The target is NrdH-redoxin from Devosia: MQTSSSTTIEIYTTPTCPDCRQLKAWFDQLGIPFEEHDLARPGVAEQAKARTGVRVAPITVVGTKVYYGTHDTQRARLRQDWPGLFGSGR

The starting binder is a nanobody (VHH): QVQLVESGGGLVQAGGSLRLSCAASERIDSFDFMGWFRQAPGKEREFVAAIIISGGLTDYADSVKGRFTISRDNNKNTISLQMNSLKPEDTAVYYCAATTGWYSSTDAGAIRHWGQGTQVTVSS

Structure prediction before any mutation:
Amino acid sequence: MQTSSSTTIEIYTTPTCPDCRQLKAWFDQLGIPFEEHDLARPGVAEQAKARTGVRVAPITVVGTKVYYGTHDTQRARLRQDWPGLFGSGR
Amino acid sequence: QVQLVESGGGLVQAGGSLRLSCAASERIDSFDFMGWFRQAPGKEREFVAAIIISGGLTDYADSVKGRFTISRDNNKNTISLQMNSLKPEDTAVYYCAATTGWYSSTDAGAIRHWGQGTQVTVSS
Repeated sequence: MQTSSSTTIEIYTTPTCPDCRQLKAWFDQLGIPFEEHDLARPGVAEQAKARTGVRVAPITVVGTKVYYGTHDTQRARLRQDWPGLFGSGR
Repeated sequence: QVQLVESGGGLVQAGGSLRLSCAASERIDSFDFMGWFRQAPGKEREFVAAIIISGGLTDYADSVKGRFTISRDNNKNTISLQMNSLKPEDTAVYYCAATTGWYSSTDAGAIRHWGQGTQVTVSS
């Protein structure tokens, strides 16, 4: 049986978002798969607001935890909360 | 029509402190974002600090973390930026910024409302 156990990572982005690009590049450098949700698509912005409570991209969801703010702030919090996945902040 | 008015800029020696304020013509909780950008001569306007209003998060550019603190006063419809341990490279015109709807906090092109700017000059 093929078993794949991974924490699901989702990111809500806009097309012109600099922090979104930097955060995605960071995930790519670490080899971390993620699902991207484009806030410009119909219905996505409403879903994101209902799910997360904020309207500021990027928004990262890891399991049930929600992260927002600049890419630097999100990277620091992700490393703090998920050191096995994103590495320690040392 | 939204109006943002900055105050508190000035000349200060390196290592000193300044506190900027921004008064809004509307209630702060009507925005999704309020914050500060700055622009030095010959450079692009850059993000400094933000309050993501609905979520309560404050966030900062890496260059000012630990030195600057953004805060809000809903009763006065103001946000403030406490700037400590100022350096000559902090010299810039500081702009209050606000927007509603979806945006990226560091994307100046997504900001809908700007103040007039207040000059901060840090001498060595």

Residues are numbered sequentially along each chain, not by an antibody scheme. The site on the target includes the stretch from Thr14 to Asp19, a patch around Leu39 and Ala45, the loop from Gly53 to Ala57, and Tyr68 to Thr73. All structures and binding effects described here are predicted by computation, and none has been measured. Every edit is made in the binder, and each design is compared with the current lead, initially the starting nanobody.

The first design carries Gly55Leu in CDR2, where the glycine backbone hydrogen-bonds to target Tyr68. It ranks lower, and the edit is dropped. The model cannot place this variant with confidence, so its contacts are unknown. In this background, a side chain may disturb the loop's fit with nothing to compensate.

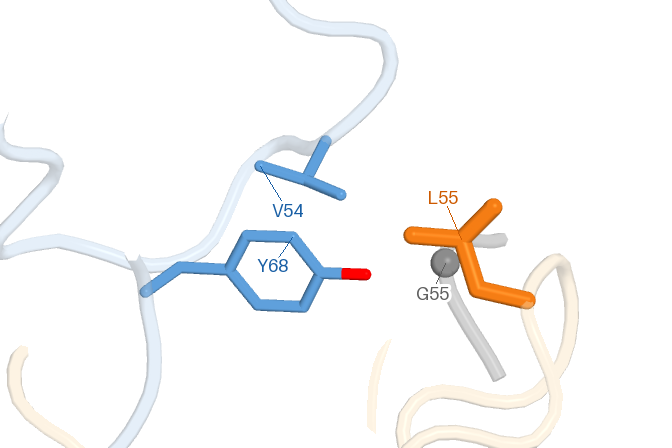
Gly55Leu overlaid on the earlier pose near target Val54 and Tyr68, with the old side chain gray, the new one orange and target residues blue. Only one of the repeated predictions is pictured each time, with dashes for its possible hydrogen bonds; only those that persist from model to model count as bonds in the text.

The next design combines Trp102Thr and Ser105Leu in CDR3. Trp102 lies against target Leu39, Ala45, Ala48, Lys49, Val54, Arg55, Val56 and Ile59, while Ser105 only grazes Val56, Ala57 and Thr70. Predicted affinity rises, and this design becomes the current lead.

Thr102 makes little contact, but Leu105 packs against target Val56 and Gly69 and forms a backbone hydrogen bond with Ala57. Binder Asp32 gains a salt bridge to Lys49 and binder Phe33 reaches Val56, whereas binder Ile52 leaves Val56 and binder Tyr103 loses its backbone bond to Arg55. Leucine plausibly suits this nonpolar surface, and removing the tryptophan may open access to Lys49, though neither edit is tested alone.

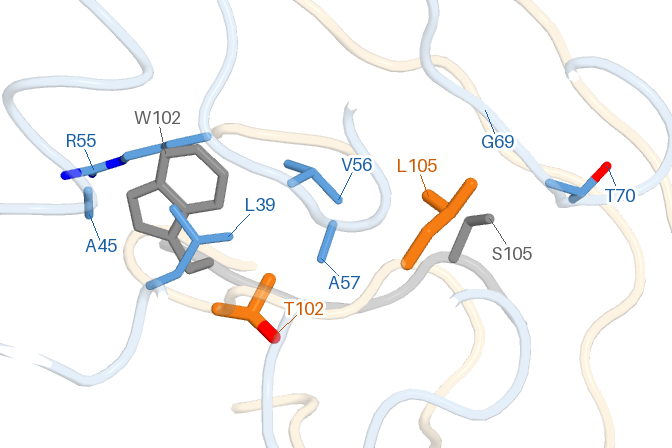
Trp102Thr and Ser105Leu with target Leu39, Ala45, Arg55, Val56, Ala57, Gly69 and Thr70.

Tyr103Val replaces a ring that now rests on target Thr14, Leu39 and Ala45, at a position whose backbone bonds to Ala57. The result is a predicted gain, and the edit is kept. Val103 retains the backbone bond and packs on target Val56, which binder Ile52 also touches again. Valine favors an extended backbone, which may help CDR3 lie along this part of the target.

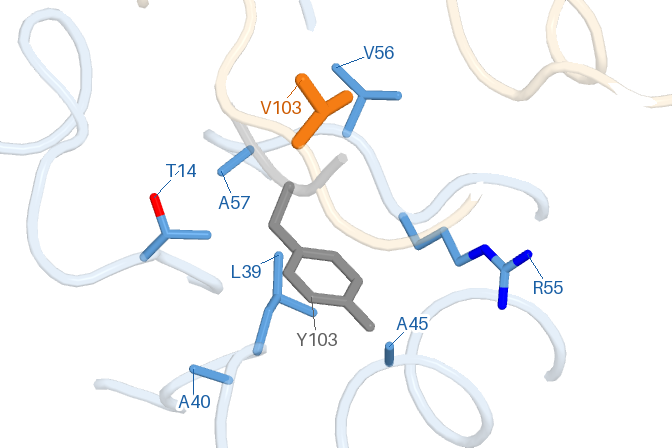
Tyr103Val with target Thr14, Leu39, Ala45, Val56 and Ala57.

Asp107Ser alters a CDR3 residue that hydrogen-bonds to target Thr16. This design ranks far lower than the current lead. Ser107 merely brushes Thr16 and Pro18, and the bond is gone. Serine is polar, but probably too short to stand in for the carboxylate.

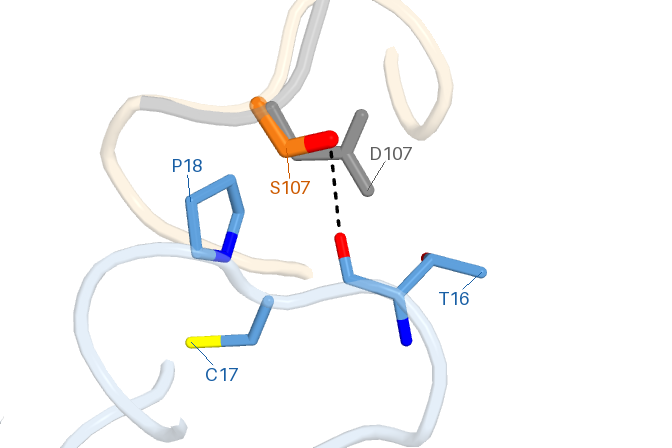
Asp107Ser beside target Thr16, Cys17 and Pro18.

In CDR1, Asp32Tyr replaces an aspartate that forms salt bridges with target Lys49 and Arg55 and also packs against the arginine. By the model, the variant is much less likely to bind, and no reliable pose emerges. A neutral ring cannot pair with these positive charges, and its bulk may add to the problem.

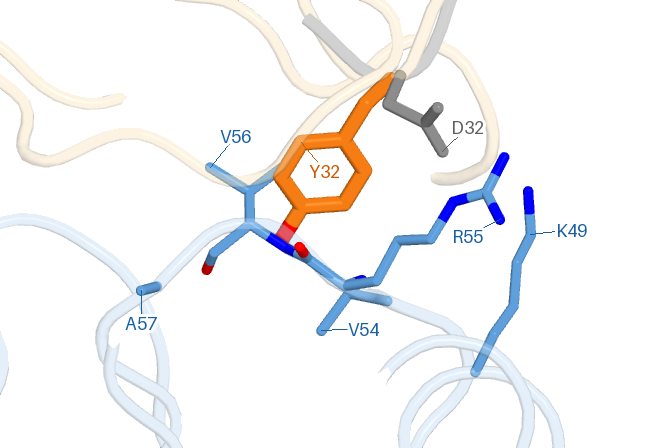
Asp32Tyr overlaid on the earlier pose near target Lys49, Arg55 and Val56.

Asp32Gln exchanges the same partner of Lys49 and Arg55 for a neutral amide. Predicted affinity falls sharply, and the placement is again uncertain. Glutamine is smaller than tyrosine and can form hydrogen bonds, so the two results together suggest that the negative charge is what matters. Asp32 stays.

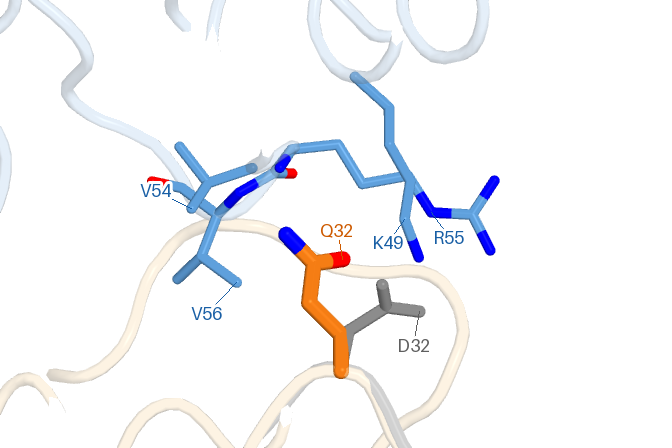
Asp32Gln overlaid on the earlier pose near target Lys49, Arg55 and Val56.

Asp107Gly removes the side chain from the residue bonded to target Thr16. A large predicted loss follows. Gly107 has only a faint contact with Pro18 and, like serine, makes no bond to Thr16. That shared loss is the likely cause, and the aspartate is retained.

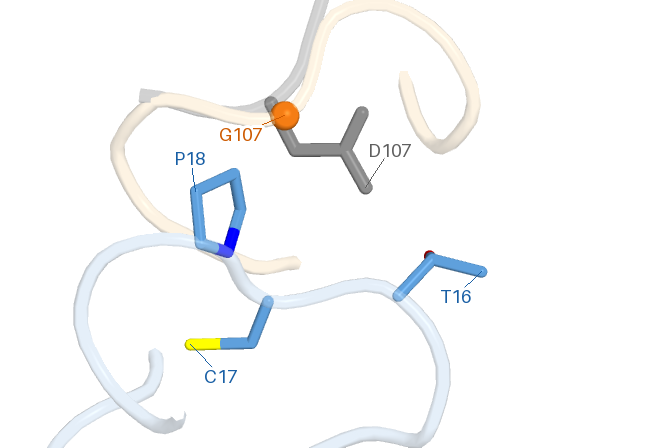
Asp107Gly beside target Thr16, Cys17 and Pro18.

Thr106Leu changes the neighboring residue, which hydrogen-bonds to target Asp19. The design ranks far lower and has no dependable pose. Leucine has no hydroxyl to offer and would put a larger, nonpolar group next to a carboxylate, which probably explains the result.

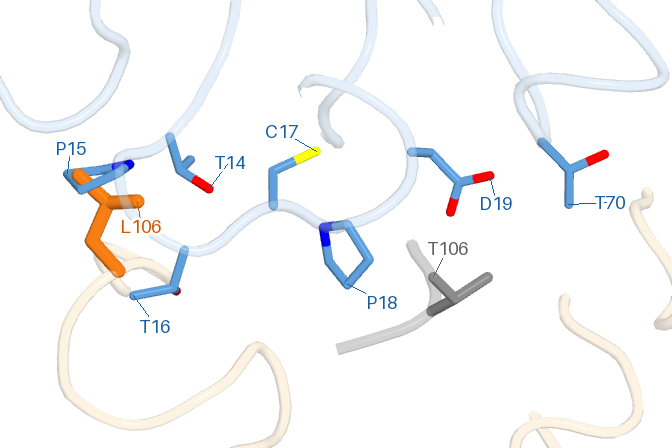
Thr106Leu overlaid on the earlier pose near target Thr16, Pro18, Asp19 and Thr70.

Leu57Phe puts a ring in place of the CDR2 leucine that packs against target Tyr68. Predicted affinity drops steeply, and the model does not settle on a binding arrangement. Aromatic rings can stack favorably, but the space beside Tyr68 may fit leucine better than a larger, more rigid group.

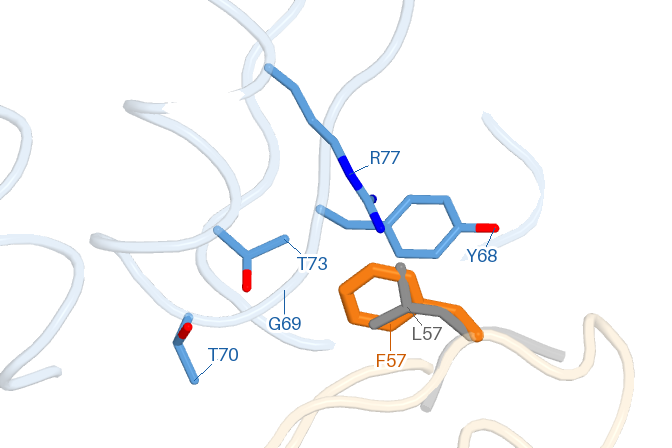
Leu57Phe overlaid on the earlier pose near target Tyr68, Gly69, Thr70 and Thr73.

Gly55Val and Val103Tyr are then made together. The glycine bonds through its backbone to target Tyr68, and Val103 packs on Val56 and bonds to the backbone of Ala57. The pair ranks lower and is set aside. Tyr103 keeps both contacts, while Val55 touches target Val54 but loses the Tyr68 bond, and binder Ile52 also leaves Tyr68. Both the looser hold on Tyr68 and the reversal of the earlier gain at position 103 could contribute.

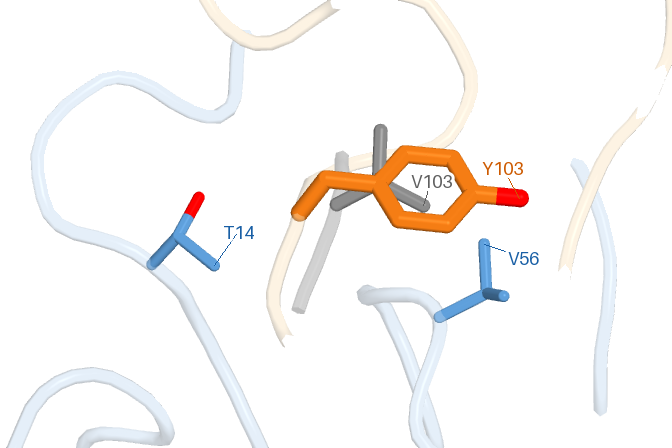
Val103Tyr with target Thr14 and Val56.

Phe33Tyr adds a hydroxyl to the CDR1 ring that packs on target Val56. This design is more likely to bind, by the model, and becomes the current lead. Tyr33 packs on Val56 just as phenylalanine does, with no new hydrogen bond to the target, so the contacts do not explain the gain.

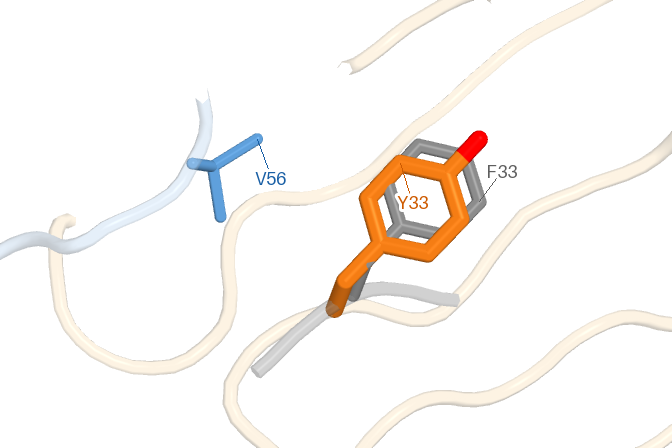
Phe33Tyr against target Val56.

Gly55Leu is applied to the lead containing Tyr33, where the glycine still bonds to target Tyr68. The predicted loss is large, and the complex cannot be modelled with confidence. As before, the leucine may unsettle CDR2 more than the rest of this interface can offset.

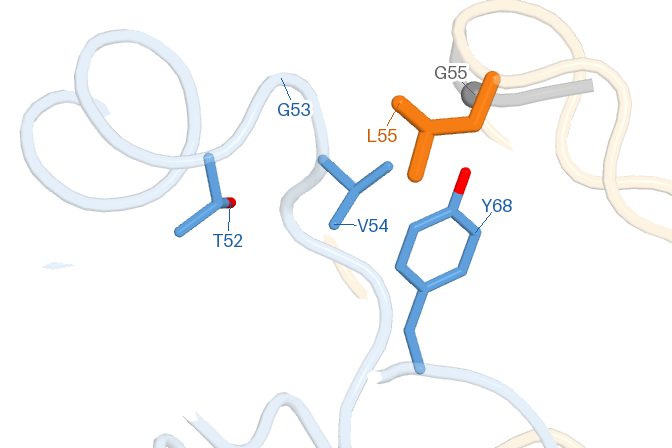
Gly55Leu overlaid on the earlier pose near target Gly53, Val54 and Tyr68.

Gly55Val and Val103Tyr are also combined on this lead, replacing the glycine bonded to target Tyr68 and the valine that contacts Val56 and Ala57. The design ranks far lower. Val55 packs on target Val54, but neither it nor binder Ile52 holds Tyr68. Tyr103 keeps the Ala57 bond and this time loses the Val56 packing, so weakening in both loops may be responsible.

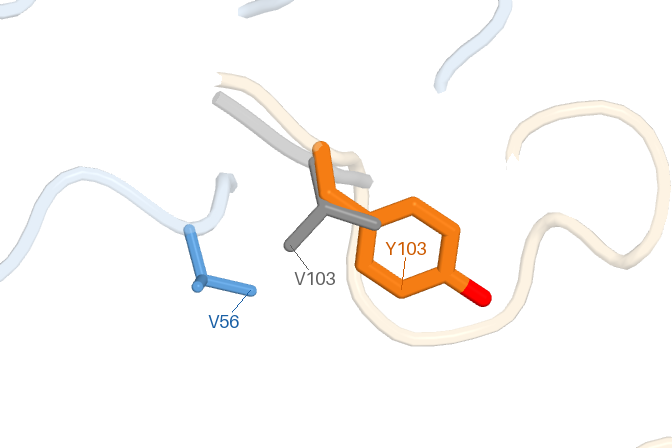
Val103Tyr beside target Val56.

Another design pairs Leu57Tyr with Ser104Thr. Leu57 rests on target Tyr68, and Ser104 on target Cys17. Predicted affinity falls greatly, with no trustworthy pose. The result agrees with the earlier response to a ring at binder position 57, although threonine's extra methyl group could also crowd Cys17. The two effects cannot be separated.

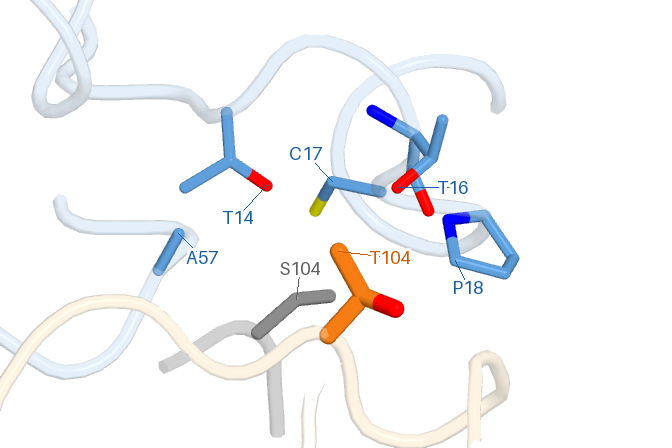
Ser104Thr overlaid on the earlier pose near target Thr14, Thr16, Cys17, Pro18 and Ala57.

Gly55Ser with Val103Leu again changes the residue bonded to target Tyr68 and the one lying along Val56 and Ala57. The model rates this design much less likely to bind. Leu103 preserves the valine's contacts, and binder Asp107 gains packing on Thr16. However, Ser55 only skims target Val54, and both the Tyr68 bond and the packing of binder Ile52 on Tyr68 disappear. The contacts point toward CDR2, though a cost from Leu103 is not excluded.

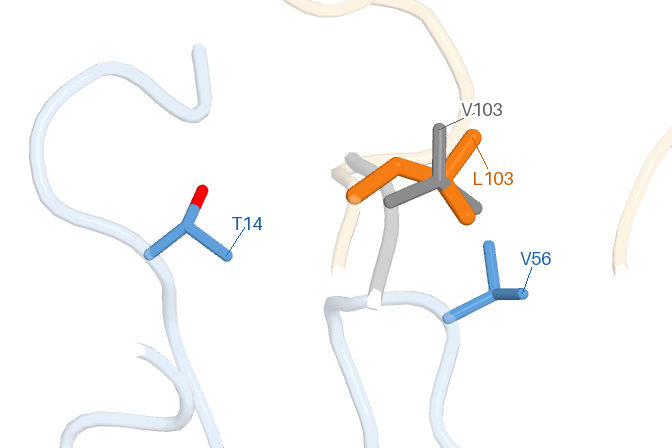
Val103Leu with target Thr14 and Val56.

Gly55Asp and Val103Tyr alter the same partners of target Tyr68, Val56 and Ala57. This brings a large predicted loss. Tyr103 maintains the Val56 and Ala57 contacts, but Asp55 hardly reaches target Gly53 and Val54 and makes no bond to Tyr68. Binder Ile52 loses its packing on Val54 and Tyr68, and binder Asp32 its packing on Arg55. A carboxylate probably suits this largely nonpolar spot poorly, although the tyrosine may share the blame.

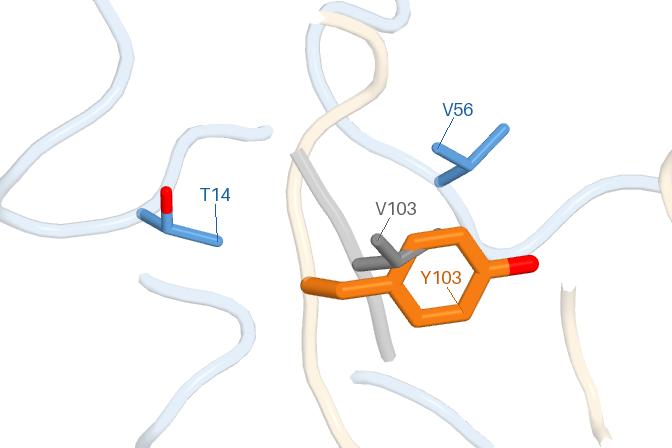
Val103Tyr with target Thr14 and Val56.

Gly55Leu is next combined with Thr102Tyr. In the current lead, Gly55 bonds to target Tyr68 and Thr102 packs on target Leu39. The design ranks higher, and both edits are kept.

Tyr102 spreads across target Thr14, Leu39, Ala40 and Ala45, and binder Ser104 gains packing on Thr14. Leu55 gives up the backbone bond but packs on target Val54 and Tyr68, while binder Ile52 leaves Tyr68. Because Gly55Leu alone ranks far lower on the same lead, Tyr102 makes the difference here. Its ring plausibly covers the patch vacated by Tyr103 and anchors the binder well enough for the leucine to settle. Thr102Tyr is not tested alone, so whether Leu55 helps or is only tolerated remains unknown.

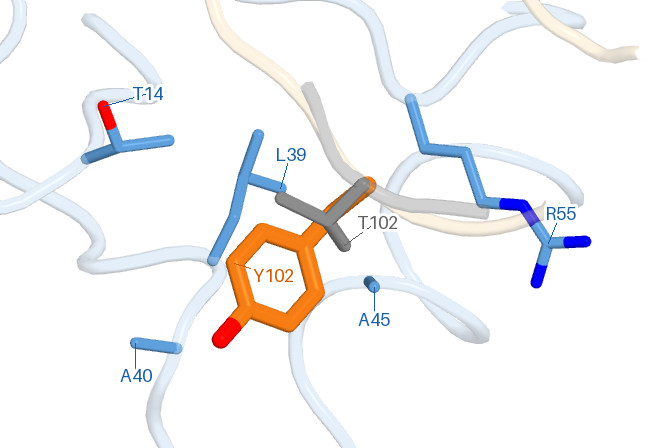
Thr102Tyr with target Thr14, Leu39, Ala40, Ala45 and Arg55.

This design is the best overall. It ranks far higher than the starting nanobody, has a confidently predicted interface, and differs from the start by Phe33Tyr, Gly55Leu, Trp102Tyr, Tyr103Val and Ser105Leu.

Its sequence is: QVQLVESGGGLVQAGGSLRLSCAASERIDSFDYMGWFRQAPGKEREFVAAIIISLGLTDYADSVKGRFTISRDNNKNTISLQMNSLKPEDTAVYYCAATTGYVSLTDAGAIRHWGQGTQVTVSS

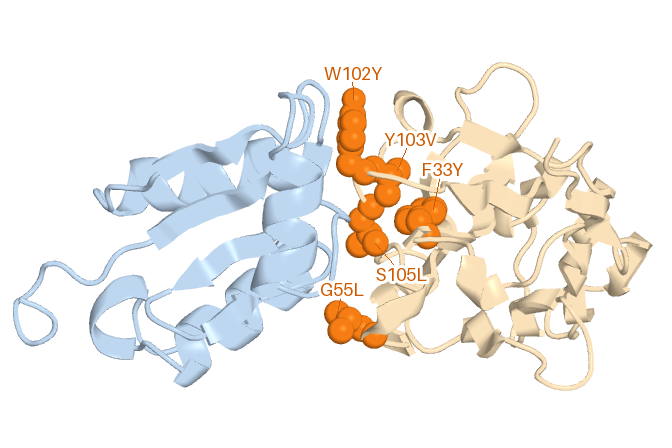
The whole final complex, with the target pale blue, the binder pale orange and side chains that differ from the start shown as orange spheres.

For this target, the predictions favor a nonpolar center flanked by specific polar contacts. At the center, binder Tyr33, Ile52, Val103 and Leu105 pack around target Val56, and the backbones of positions 103 and 105 bond to target Ala57. Compact valine is preferred to tyrosine at 103, while a tyrosine at 102 covers the patch around target Leu39 and Ala45.

Around this center, the model favors a negative charge at binder position 32 for target Lys49 and Arg55, threonine at 106 for Asp19, and aspartate at 107 for Thr16. Binder Ser54 bonds to target Gly53, and binder Asp59 to Thr70 and Thr73, but neither is tested by an edit. The same is true of binder Asp62, which sits near the like charge of target Asp72.

The predictions argue against neutral residues at binder position 32, a nonpolar residue at 106, shorter side chains at 107, and aromatic rings in place of Leu57. At binder position 55, they favor keeping glycine, except that leucine is accommodated when Tyr102 accompanies it.